Mutating a minibinder against an archaeal PadR-like regulator

An arginine on a loop of the target, an archaeal transcriptional regulator of the PadR-like family, meets its binder through backbone pairing, side-chain packing and a salt bridge all at once. That binder is a helical miniprotein of 88 residues.

Target sequence: MYDLTGFQRDLLYVVAGLDDPHGLAIKDELEDYYEKEIHHGRLYPNLDTLVEKGLIEKSQRDRRTNEYSTTRRGTREIEARTEWEAGDIDHDG

Starting binder sequence: SERAAILKIADAIGLAEEDKEQFYNDFYYLFKEQLNGLIKYMKEILKKRTSDAEEKAKEFSAVIDRLLDAGELTIEKMADEFIDVIRQ

The arginine is target R64, and binder residues L35, N36, D65 and L68 surround it. Along the binder's second helix, Q22, D26, Y29, L30 and E33 face a surface that includes target H39, H40, G41, Y44, P45, K58 and N66.

All structures and mutation effects here come from computational prediction, with nothing measured. Each design is made from and compared with the baseline, the best sequence so far, beginning with the starting binder.

The first design combines Y29H and L30F in the second helix, and predicted affinity decreases sharply. In the baseline, Y29 rests against target Y44 and P45, and L30 against target H40. The variant has no reliable binding pose. A smaller, more polar ring at 29 or extra bulk at 30 could be responsible, but paired mutations leave that open.

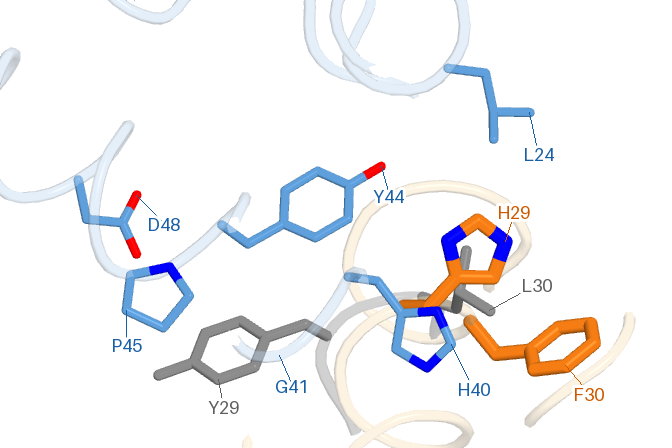
Y29H and L30F near target H40, Y44 and P45, with old side chains in gray, new ones in orange and target residues in blue. Throughout, dashed lines are the polar contacts of just the one model drawn; the discussion ignores those that don't recur across predictions.

N25L with D26N, in the same helix, scores above the baseline. Locally, little changes: residue 25 still grazes target G41, and N26 keeps the hydrogen bonds to the backbone of target H40 and G41. Farther away, binder K32, E33 and S61 gain hydrogen bonds to target N66, Y68 and R64, respectively, while Q34 loses its bond to target T65 and L68 its packing on R64. Neither mutation can be credited alone, and both enter the baseline.

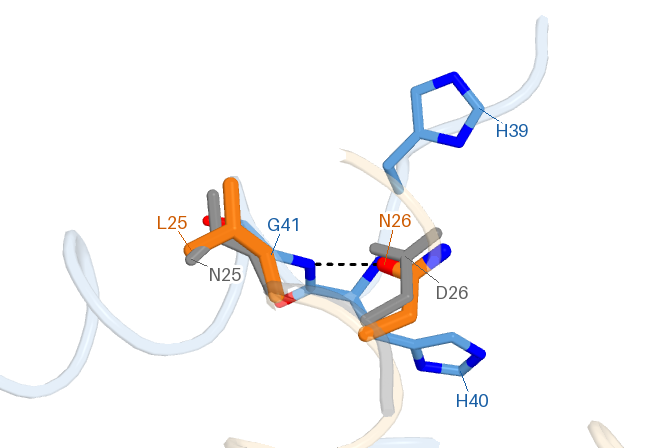
N25L and D26N beside target H39, H40 and G41.

L35K, at the start of the third helix, is predicted to be strongly deleterious. L35 lies against target R64, and their backbones share a hydrogen bond. With lysine, the binder cannot be placed with confidence. Lysine could make the same backbone bond, so the likelier problem is a positive charge replacing a nonpolar group beside the arginine.

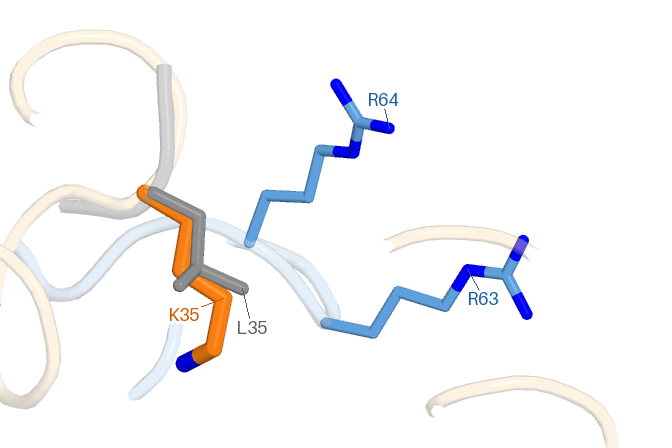
L35K overlaid on the baseline pose, with target R63 and R64.

With E33L, at the end of the second helix, predicted affinity falls steeply. E33 packs against target Y44 and K58, forms a salt bridge with that lysine, and hydrogen-bonds to target N66 and Y68. A leucine side chain offers neither charge nor hydrogen bonds, which may be why no dependable complex emerges.

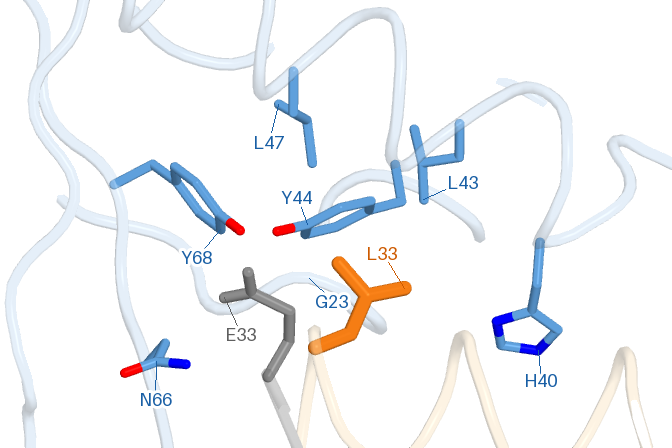
E33L among target H40, Y44, N66 and Y68.

Y29V scores far below the baseline. Tyrosine lays a broad face against the rings of target Y44 and P45, whereas the valine design has no settled pose. A short, branched side chain probably cannot cover that patch, and valine is also less suited to a helix.

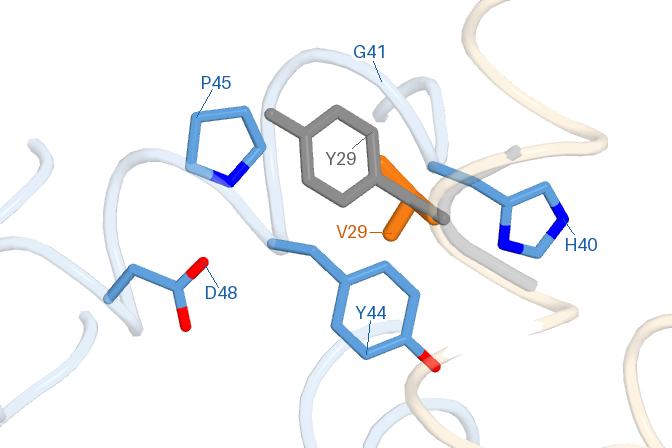
Y29V superimposed on the baseline pose, near target Y44 and P45.

The next design pairs N26F with E33R, and predicted affinity decreases greatly. Phenylalanine cannot supply N26's hydrogen bonds to the target backbone, and arginine reverses the charge facing target K58. Either could be damaging, and the modelled complex is too uncertain to show new contacts.

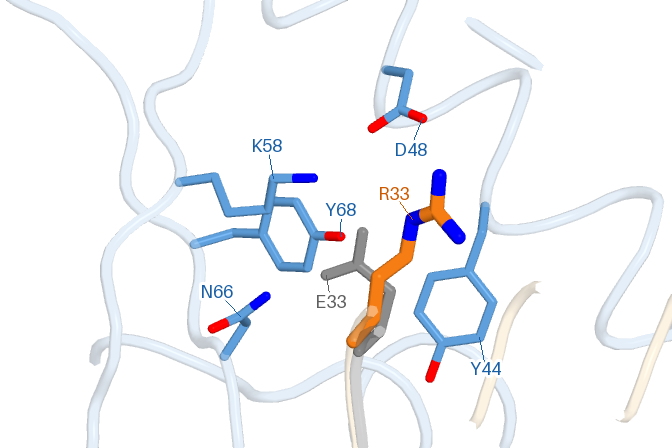
E33R laid onto the baseline pose, with target Y44, D48, K58 and N66.

K40L, in the third helix, brings a large increase in predicted affinity. The lysine has no consistent contact with the target, and the leucine only brushes target L24. So light a touch does not explain the size of the gain. Leucine may remove an unfavorable charge or steady the binder's own fold. The baseline now carries N25L, D26N and K40L.

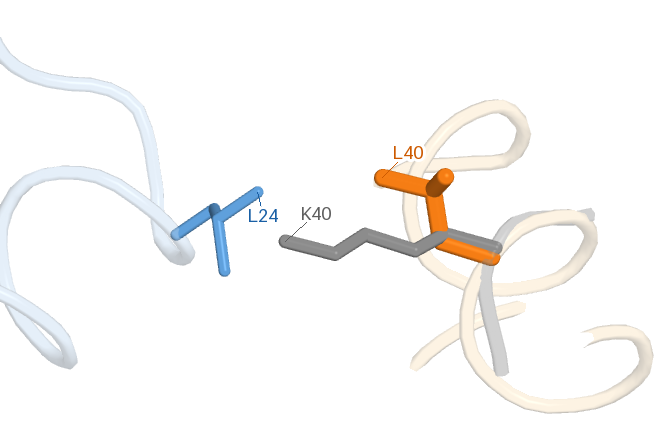
K40L next to target L24.

L30Y together with L68E, in the fourth helix, is predicted to be highly deleterious. In this baseline L30 touches target H40 and Y44, but Y30 keeps only H40. E68 retains leucine's packing on target R63 and adds salt bridges to R63 and R64. Meanwhile, binder N26 loses its hold on H40 and Q22 its packing on target H39, although Y29 now reaches H40. The added salt bridges do not rescue the pair.

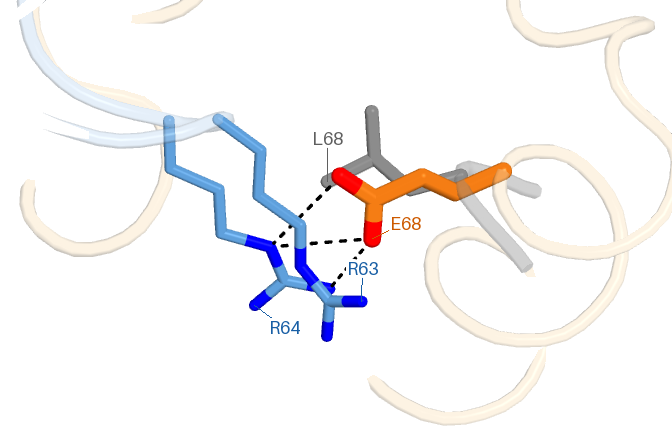
L68E beside target R63 and R64.

Predicted affinity decreases when N26T and K32T are made together in the second helix. T26 still leans on target H40 but gives up the hydrogen bonds to the H40 and G41 backbone. T32 makes a backbone hydrogen bond to target N66, which K32 only skims, and binder E33 stops packing on target K58. The lost bonds at 26 are a plausible cause, though this design does not isolate them.

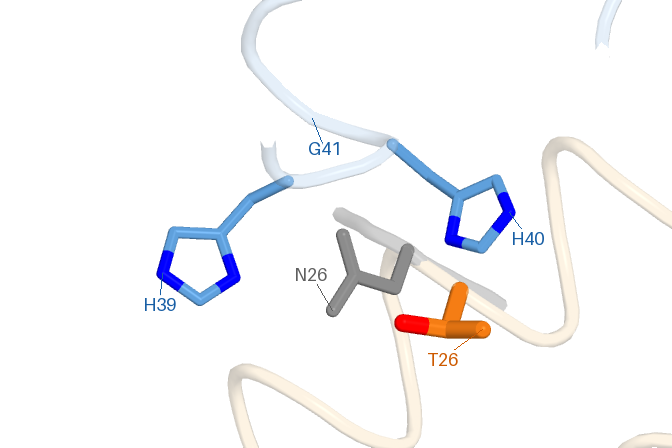
N26T facing target H39, H40 and G41.

Combining Y29V with D65Y puts the design far below the baseline. It removes both the ring that covers target Y44 and P45 and the fourth-helix charge that pairs with target R63 and R64, and no trustworthy pose remains. Because Y29V alone was already very costly, this says little about D65Y.

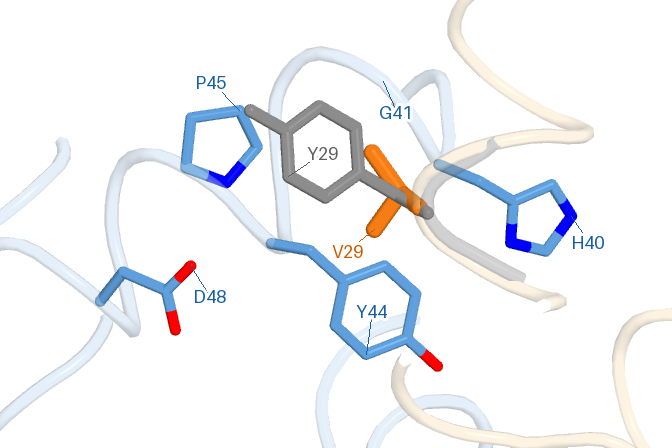
Y29V placed on the baseline pose, near target G41, Y44 and P45.

For E33G, the prediction is strongly deleterious. Glycine could in principle keep the backbone hydrogen bond to target N66, but it has no side chain to reach target Y44 or K58, and its flexibility tends to weaken helices. As with leucine here, the binder's placement becomes uncertain.

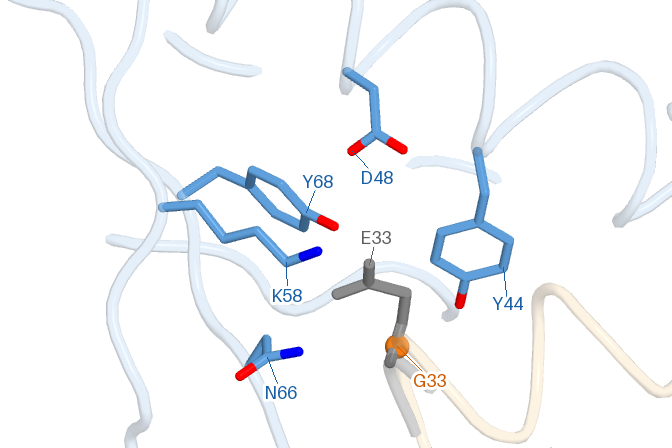
E33G with target Y44, K58, N66 and Y68.

D65N lowers predicted affinity. Asparagine keeps nearly the same shape without the charge, and the salt bridges to target R63 and R64 give way to a hydrogen bond with R64. Binder S61 also loses its hydrogen bonds to R64. Such a close substitution suggests that the charge itself matters at 65.

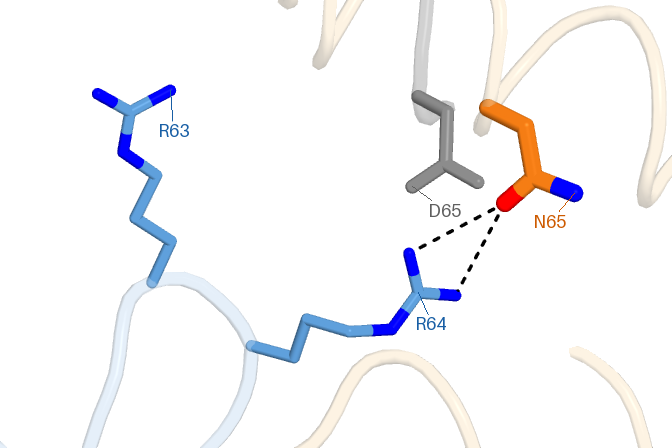
D65N alongside target R63 and R64.

The L25I design scores below the baseline. Isoleucine sits more firmly on target G41 than leucine does, but binder Q22 loses its packing on target H39, and N26 its hydrogen bond to the target H40 backbone. Branching close to the main chain may nudge these neighbors out of position.

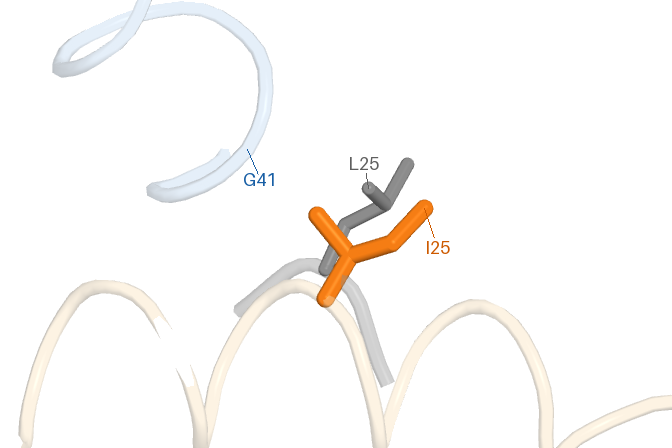
L25I next to target G41.

E33N is predicted to be deleterious. Asparagine keeps the contact with target Y44 and hydrogen-bonds to target K58, N66 and Y68, but the salt bridge is gone. Next door, binder Q34 loses packing on target H22 and a hydrogen bond to the target L24 backbone. The penalty is milder than for leucine or glycine, suggesting that a neutral polar side chain does part of glutamate's job.

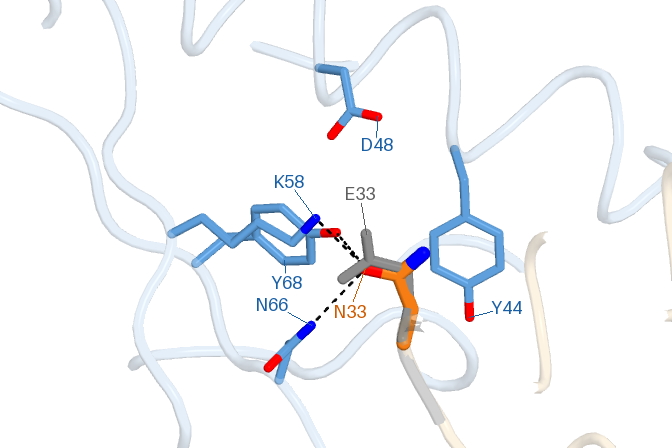
E33N amid target Y44, K58, N66 and Y68.

N26D restores the starting residue, and predicted affinity increases. Aspartate makes the same contacts with target H40 and G41. Elsewhere, binder Y41 gains packing on H40, while Q34 loses its contacts with target H22 and its bond to the L24 backbone. These shifts do not clearly explain the gain, though a carboxylate may be a better partner for backbone NH groups. D26 joins the baseline, and the result hints that N25L drove the earlier paired improvement.

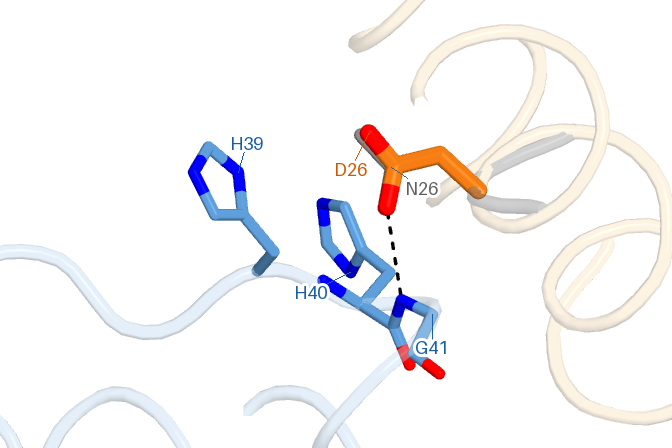
N26D beside target H39, H40 and G41.

L68D causes a large decrease in predicted affinity. Leucine's packing on target R63 is replaced by a backbone hydrogen bond to R63, salt bridges to R63 and R64, and packing on R64. Binder Q34 gains contacts too, but K32 and S61 lose backbone hydrogen bonds to target N66 and R64, and Y41 leaves target H40. Stripping water from a carboxylate, close to the binder's own D65 and D69, may cost more than the salt bridges return. L68 stays.

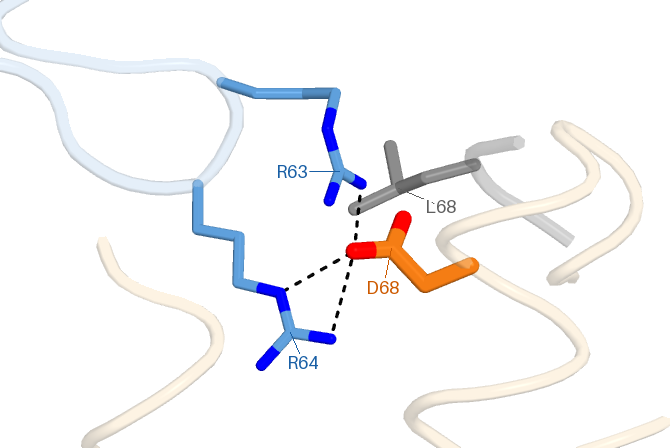
L68D with target R63 and R64.

The best design overall is the one produced by N26D. It differs from the start only by N25L and K40L, scores far above it, and has a confidently predicted interface.

Final binder sequence: SERAAILKIADAIGLAEEDKEQFYLDFYYLFKEQLNGLILYMKEILKKRTSDAEEKAKEFSAVIDRLLDAGELTIEKMADEFIDVIRQ

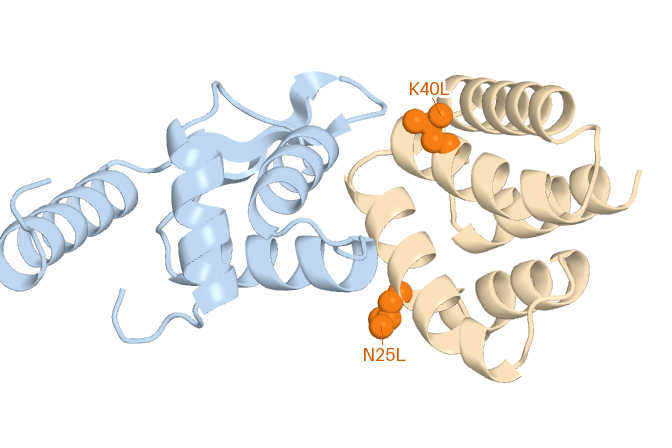
The final complex, with the target in pale blue, the binder in pale orange and the N25L and K40L side chains as orange spheres.

Against this target, the predictions favor a second helix with aspartate at 26 for the backbone of target H40 and G41, tyrosine at 29 for target Y44 and P45, and glutamate at 33 for target K58 and N66. L30 adds packing on H40, though it is never varied alone. Around target R63 and R64, they favor a negative charge at binder position 65 with leucines at 35 and 68. Leucine is also preferred at the lightly contacting position 40, and probably at 25.

The predictions argue against shrinking 29 to valine, removing the charge at 33 or 65, and placing lysine at 35 or isoleucine at 25. They also disfavor an acidic side chain at 68, even though it forms salt bridges with the target's arginines.